The target was 50S ribosomal protein L29 from Bacilli.

Target sequence: MGLFSKKTVRELTEAEEKQIKDEMRKQILTKSENDILMIKQIRDLTNMNVGDAKDLFNRFRSELYGG

Starting minibinder sequence: MSEKLKMAVSAVEFVIDILEEEGLEKEARKMERVLSIVRAREVGKKREARRIIRSVIRNLKKNPDNKDIVDLLEMTESLVEKVLH

This is the structural model for those sequences.
Amino acid sequence: MGLFSKKTVRELTEAEEKQIKDEMRKQILTKSENDILMIKQIRDLTNMNVGDAKDLFNRFRSELYGG
Amino acid sequence: MSEKLKMAVSAVEFVIDILEEEGLEKEARKMERVLSIVRAREVGKKREARRIIRSVIRNLKKNPDNKDIVDLLEMTESLVEKVLH
């Protein structure tokens, strides 16, 4: 008997991406980076696997630091 | 509870959830000991917490499929060391 779970992977909405980037930007400016919990938030919103969430987080971070 | 403590507790809780999802029960149980140390602010147990996390990392690195959880564990180790310093 397998686990019964509903798992639908989706992309972040434009508003969600902005919200995450705004929070990350605030964390950078206040030197209070909380990378692992930003990765958790991405995963909670999208149901993507943790590796994909980590990759997306790293893309956002690169964009915010100068990318 | 301080913001750094909240961050460390939440990070350890998240890693435990991922370990359980991956079926890595021994590793999850070891990290529960780390969670206990962090929640109780047992600064004198910093070396024990570090030793446990590094042991979990070492075991998981044997399988390269665990790279992502190892990355999370390394981030978590950094937070735990800051809060127990």
């Amino acid at each position: 008997m397998g686990l019964f779970s509903k798992k639908t992977v989706r992309e972040l909405t434009e508003a969600e991406e902005k919200q995450i980037k705004d929070e990350m930007r605030k964390q950078i400016l206040t030197k209070s980076e909380n990378d692992i919990l930003m990765i958790k938030q991405i995963r909670d919103l999208t149901n993507m696997n943790v590796g994909d969430a980590k990759d997306l987080f790293n893309r956002f971070r690169s964009e915010l630091y100068g990318g | 509870m301080s913001e750094k403590l909240k961050m460390a507790v939440s990070a350890v809780e998240f890693v435990i959830d991922i370990l359980e999802e991956e079926g890595l029960e021994k590793e999850a149980r070891k990290m529960e000991r780390v969670l206990s140390i962090v929640r109780a602010r047992e600064v004198g147990k910093k070396r024990e917490a570090r030793r446990i996390i590094r042991s979990v990392i070492r075991n998981l690195k044997k399988n390269p499929d665990n790279k992502d959880i190892v990355d999370l564990l390394e981030m978590t180790e950094s937070l735990v060391e800051k809060v127990l310093h």

Every structure and outcome here reflects how a structure prediction model saw the interface, and none was measured in a lab.

The first variant carried L72E. In the starting design, Leu72 on the binder's helix 4 rested against Ile36 and Val50 of the target. Predicted affinity fell sharply, and the model could no longer place the binder with confidence. A charged carboxylate was probably costly to bury against two hydrophobic side chains. The starting sequence remained the working design.

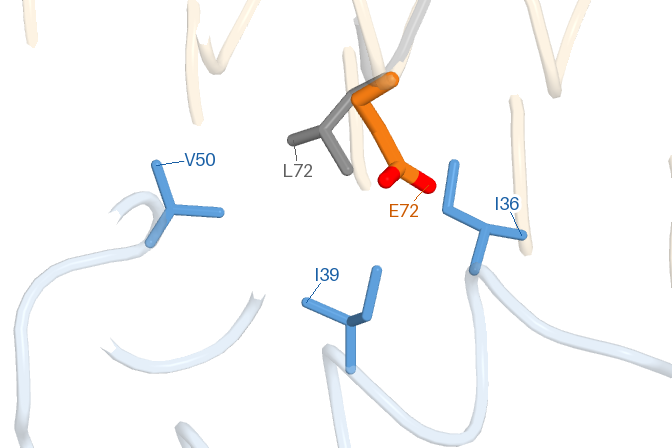
L72E laid onto the earlier design's pose, with the old side chain in gray, the new one in orange and target residues Ile36, Ile39 and Val50 in blue. Throughout, dashed lines are the polar contacts of just the one model drawn; a bond that most other predictions lack is treated as absent in the text.

L72F/T76G changed the same leucine together with the binder's Thr76, which lay one turn along the helix and only grazed target Ile36. The pair was predicted to be strongly deleterious and was dropped. No reliable pose emerged. The larger ring may have crowded the interface, and glycine may have loosened the helix, but this variant could not separate the two effects.

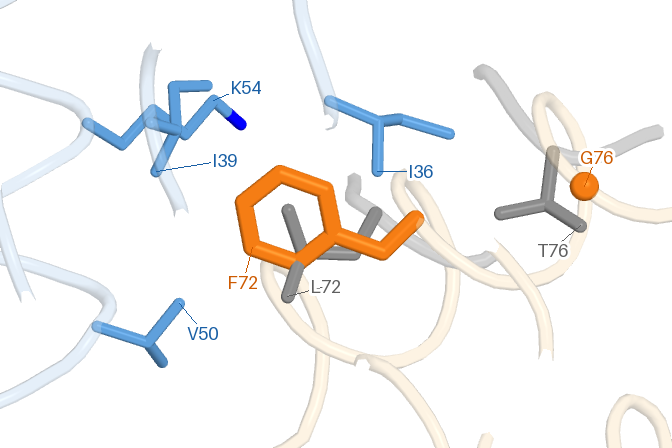
L72F/T76G, shown with target residues Ile36, Ile39, Val50 and Lys54.

L72F was then tried alone, again replacing the leucine that met target Ile36 and Val50. The result was a large predicted loss, so the glycine had not been needed to cause one. Phe72 kept both partners and added target Ile39. Elsewhere, binder Phe14 reached target Val50, while binder Ile18 lost target Arg43. The ring probably shifted the fit between the helices, a reminder that extra contacts need not mean better packing. Leu72 was retained.

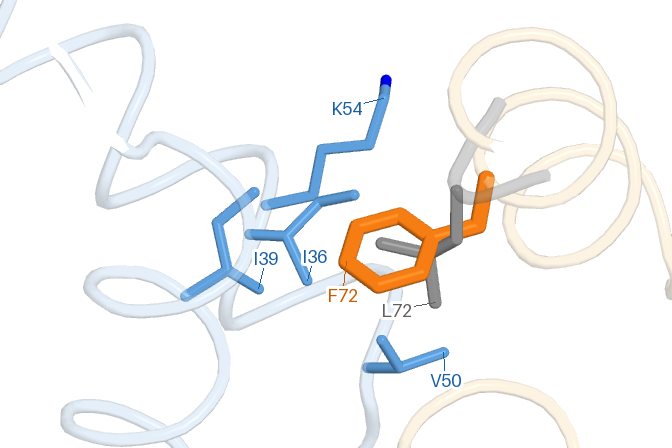
L72F alone, beside Ile36, Ile39, Val50 and Lys54 of the target.

Farther along helix 4, L79V shortened a leucine that made only glancing contact with target Ile36. Predicted binding was essentially unchanged. Val79 had no consistent partner on the target, and the leucine had apparently contributed little at this stage. The working design stayed as it was.

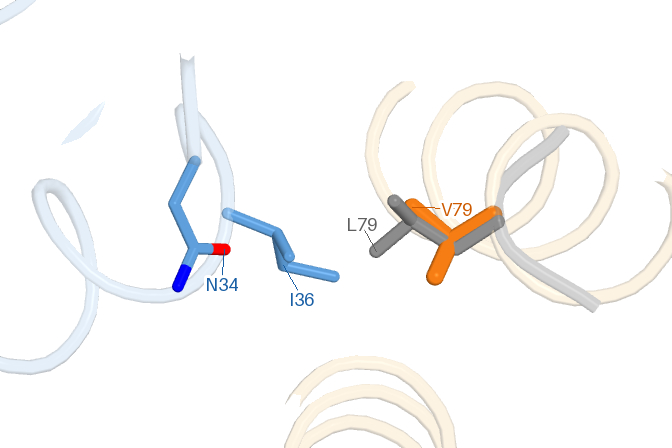
L79V, with target residues Asn34 and Ile36.

L72S/L79R replaced both of these binder leucines, the first seated against target Ile36 and Val50 and the second just brushing Ile36. The combination was predicted to diminish binding greatly and was discarded. The model found no convincing placement for it. A small, polar serine probably left the hydrophobic patch poorly covered, in keeping with the earlier sensitivity of position 72, although the arginine may also have contributed.

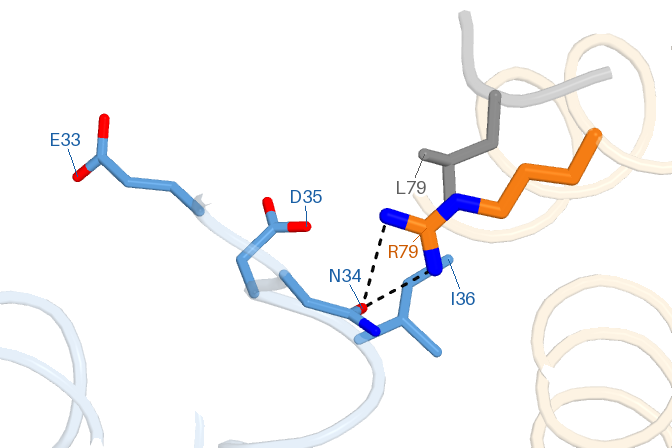
The L79R mutation of this pair, with target residues Glu33, Asn34, Asp35 and Ile36.

On the binder's helix 1, E21W replaced a glutamate that formed a salt bridge with target Arg43. Predicted binding was reduced. Trp21 made only a faint contact with target Lys7, and the salt bridge was gone. Tryptophan can stack against arginine, but here it seemed to offer no substitute for the charge pair, and Glu21 was kept.

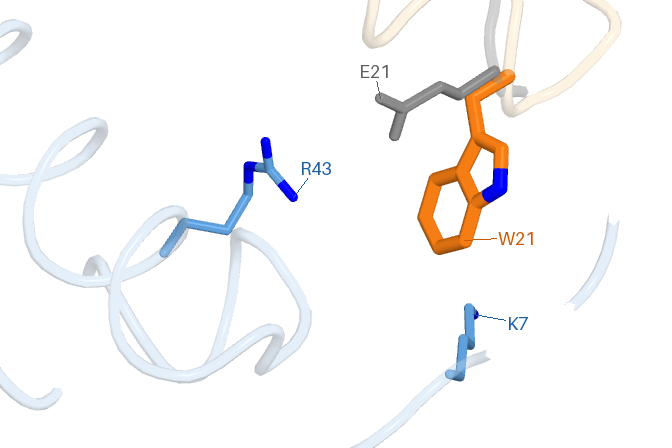
E21W, shown with the target's Lys7 and Arg43.

E27N altered a glutamate on the binder's helix 2 that had no lasting contact with the target. The mutation was predicted to be neutral. Asn27 likewise stayed clear of the interface, which probably explained why removing this negative charge mattered so little. It was not carried forward.

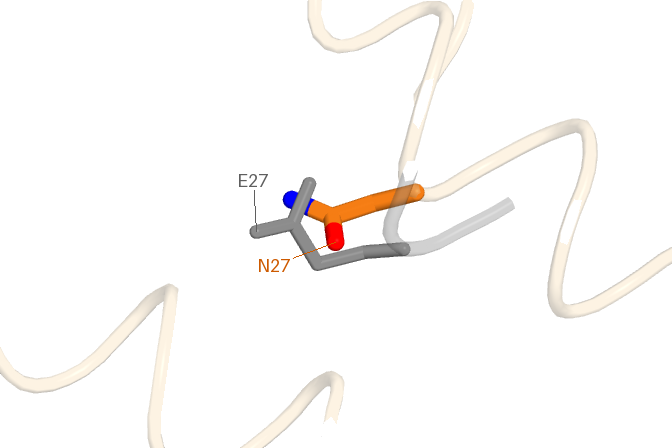
E27N, with no target residue near enough to be drawn.

A11F put an aromatic ring in place of the binder's Ala11, whose methyl group on helix 1 sat against target Ile36. Predicted affinity fell steeply, and the model did not settle on a trustworthy pose. An interface alanine often marks a place where two helices approach closely, and there was probably no room for phenylalanine. Ala11 stayed.

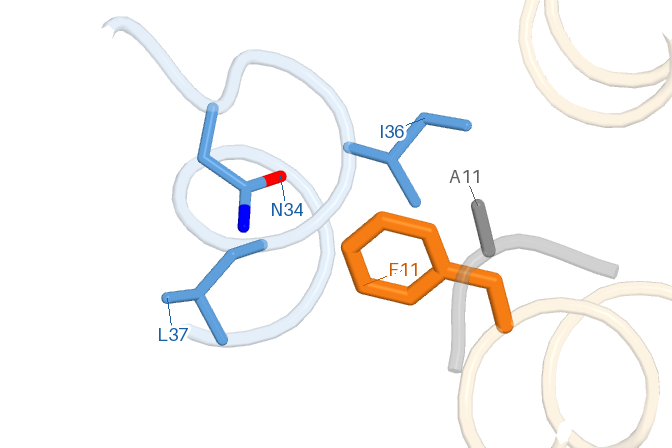
A11F, with target residues Asn34, Ile36 and Leu37.

S10I changed the neighboring binder residue, a serine that touched target Leu37. This mutation was predicted to boost binding. Ile10 kept the Leu37 contact and extended to target Lys40, while binder Met7 and Met75 picked up target Leu37 and Asp35, respectively. A larger hydrophobic side chain likely suited both the leucine and the aliphatic stem of the lysine. S10I entered the working design.

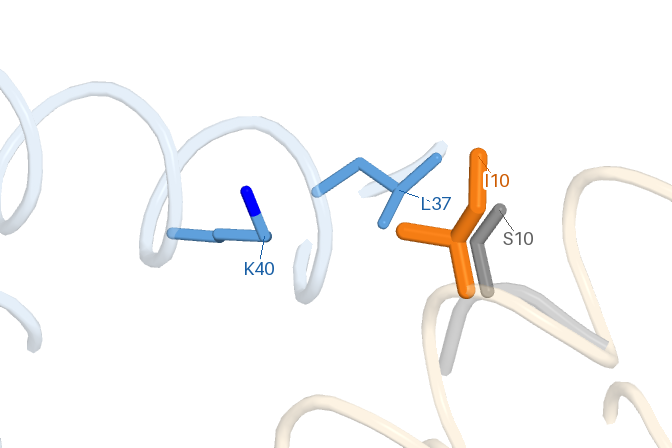
S10I, beside the target's Leu37 and Lys40.

One turn earlier on helix 1, M7D replaced the methionine that now lay against target Leu37. Predicted affinity rose. Asp7 preserved that contact and formed a hydrogen bond to target Asn34, in a loop just before the helix bearing Ile36 and Leu37. A short hydrogen bond acceptor may have matched this polar edge better than a long, flexible methionine. The working design now carried M7D/S10I.

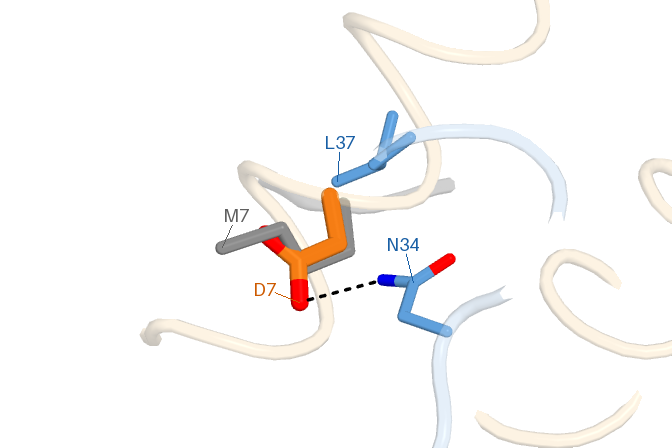
M7D, with target residues Asn34 and Leu37.

D7T/E21L removed two acidic groups from the binder. Asp7 had hydrogen bonded to target Asn34 and touched Leu37, and Glu21 had paired with target Arg43. The outcome was a predicted loss. Thr7 still met Leu37 but lacked the hydrogen bond, and Leu21 only skimmed Arg43. Either missing polar interaction could have been responsible, or both, and neither mutation was kept.

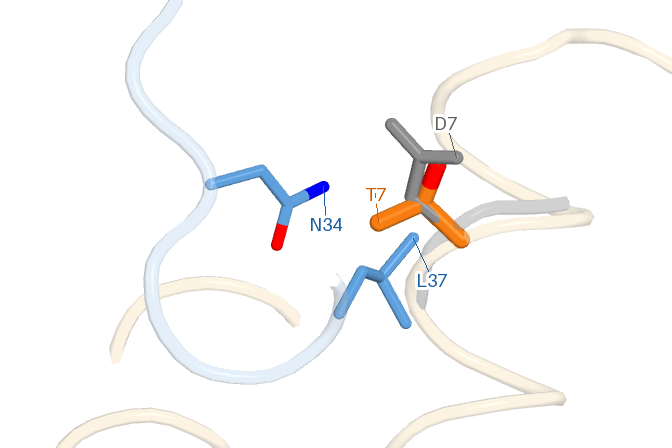
The D7T mutation of this pair, with the target's Asn34 and Leu37.

A11L placed an aliphatic side chain where the binder's alanine faced target Ile36. Predicted binding was greatly reduced. Leu11 itself contacted target Ile36, Leu37 and Lys40, but binder Asp7 lost its hydrogen bond to Asn34, and both Asp7 and Ile10 lost contact with Leu37. Taken with A11F, this suggested that bulk at position 11 wedged helix 1 away from the target. The alanine was again retained.

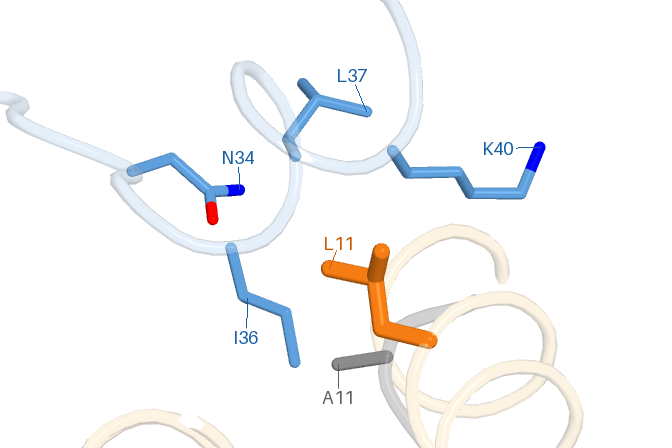
A11L, shown with target residues Asn34, Ile36, Leu37 and Lys40.

T76V exchanged a hydroxyl for a methyl group on the helix 4 threonine that lightly touched target Ile36. Predicted affinity stayed about level. Val76 reached Ile36 no better than threonine had, so greater hydrophobicity without greater length appeared to achieve little. The working design kept Thr76.

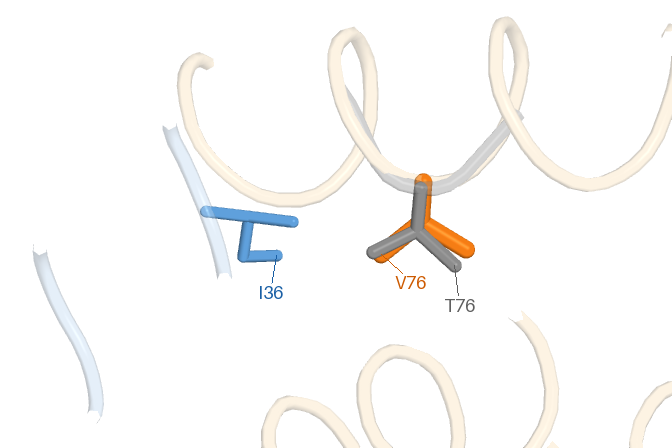
T76V, beside target Ile36.

D71Y replaced an aspartate on the binder's helix 4 that lay against target Lys54 and formed a salt bridge with it. The mutation was predicted to be deleterious. Tyr71 still leaned on the lysine but could not supply a complementary charge, which suggested that the salt bridge was the valuable part of this contact. Asp71 remained.

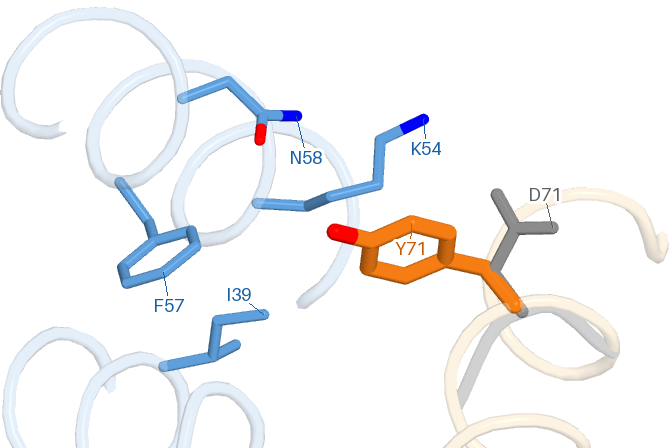
D71Y, with target residues Ile39, Lys54, Phe57 and Asn58.

I18L/T76L changed one residue on each of the binder's contacting helices. In the working design, Ile18 rested on target Arg43, and Thr76 grazed target Ile36. Together the mutations gave a predicted gain, and both were carried forward. Leu18 now met target Val50, and Leu76 made full contact with Ile36. Binder Lys4 and Val15 gained target Ser32 and Ile36, respectively, and Asp7 exchanged its earlier hydrogen bond to Asn34 for one involving the backbone. Meanwhile, binder Ile10 lost Leu37 and Leu72 lost Ile36. The interface seemed to have resettled into a better overall fit, perhaps helped by leucine's longer reach at position 76, but neither mutation was tested alone.

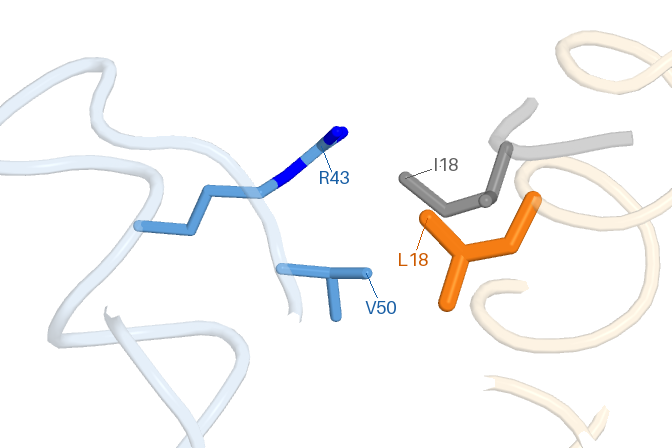
The I18L mutation of this pair, with the target's Arg43 and Val50.

A8S/L76F altered binder Ala8, which only just reached target Asn34 from helix 1, and the new Leu76, seated against target Ile36. A large predicted loss followed, and the pair was rejected. Ser8 and Phe76 kept the same partners, and binder Ile10 even regained target Leu37, so the contacts did not explain the result. Crowding by the ring was plausible, as was a cost from serine's lower helix propensity.

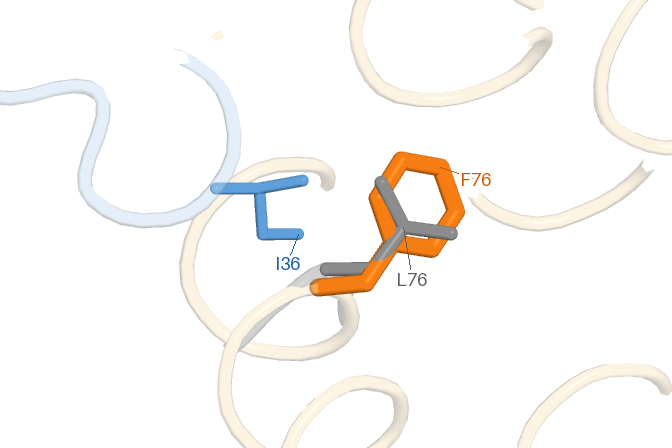
The L76F mutation of this pair, beside target Ile36.

L79A trimmed the helix 4 leucine that had by now come to rest against target Asn34. It was predicted to diminish binding. Ala79 made no stable contact with the target. Binder Asp7 lost its backbone hydrogen bond to Asn34 and Val15 lost target Ile36, although Ile10 recovered target Leu37. Leu79 may have helped hold the binder against the target's loop, and it was kept. The neutral result for L79V could have reflected either a milder truncation or the smaller role of this position in the starting design.

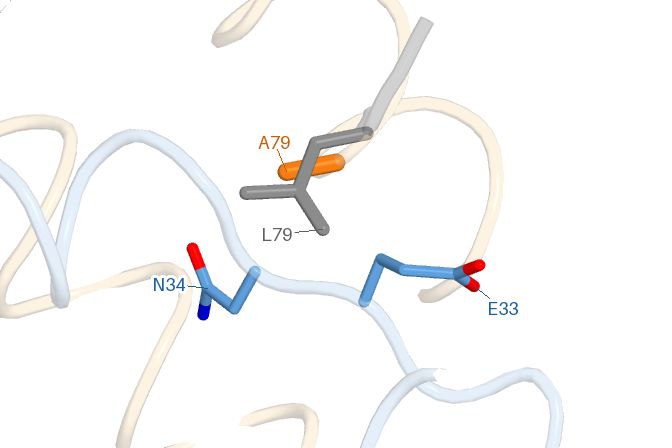
L79A, with target residues Glu33 and Asn34.

The best design overall carried M7D/S10I/I18L/T76L. Its predicted binding was greatly improved over the start, and its interface was modelled with confidence.

Final sequence: MSEKLKDAVIAVEFVIDLLEEEGLEKEARKMERVLSIVRAREVGKKREARRIIRSVIRNLKKNPDNKDIVDLLEMLESLVEKVLH

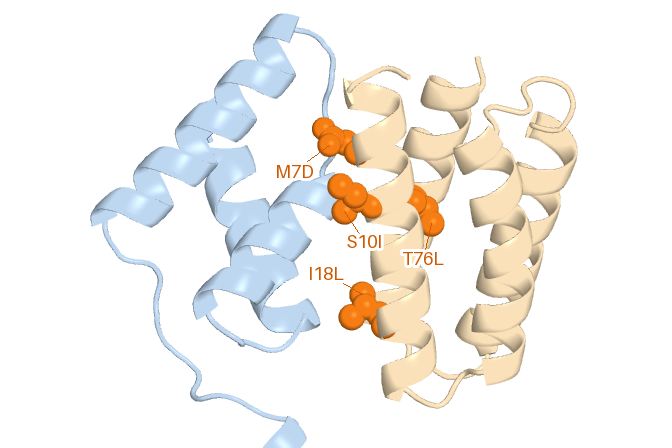
The whole final complex, with the target in pale blue, the binder in pale orange and the side chains changed by M7D/S10I/I18L/T76L as orange spheres.

For this target, the predictions favored a closely fitted hydrophobic face, built from binder helices 1 and 4, over target Ile36, Ile39 and Val50. Binder Ala11, Phe14, Val15, Met75 and Leu76 surrounded Ile36, with Met75 also reaching Ile39, while Phe14, Leu18 and Leu72 covered Val50. Size appeared to matter as much as hydrophobicity. Position 11 did best with a small side chain, position 72 with leucine, and position 10 with isoleucine near target Lys40. Leucines at 18 and 76 were favored as a pair, and position 79 preferred leucine to alanine.

Around that core, the predictions favored complementary polar groups on the binder: Asp7 by target Asn34, Glu21 opposite target Arg43, and Asp71 opposite target Lys54. Binder Asp68 also paired with that lysine, although it was never varied. The changes to avoid, as judged by predicted binding, were added bulk at position 11, a charged or aromatic residue at 72, and the exchange of a salt bridge for a hydrophobic side chain. Serine at 72 and phenylalanine at 76 were also suspect, though each was seen only alongside another mutation.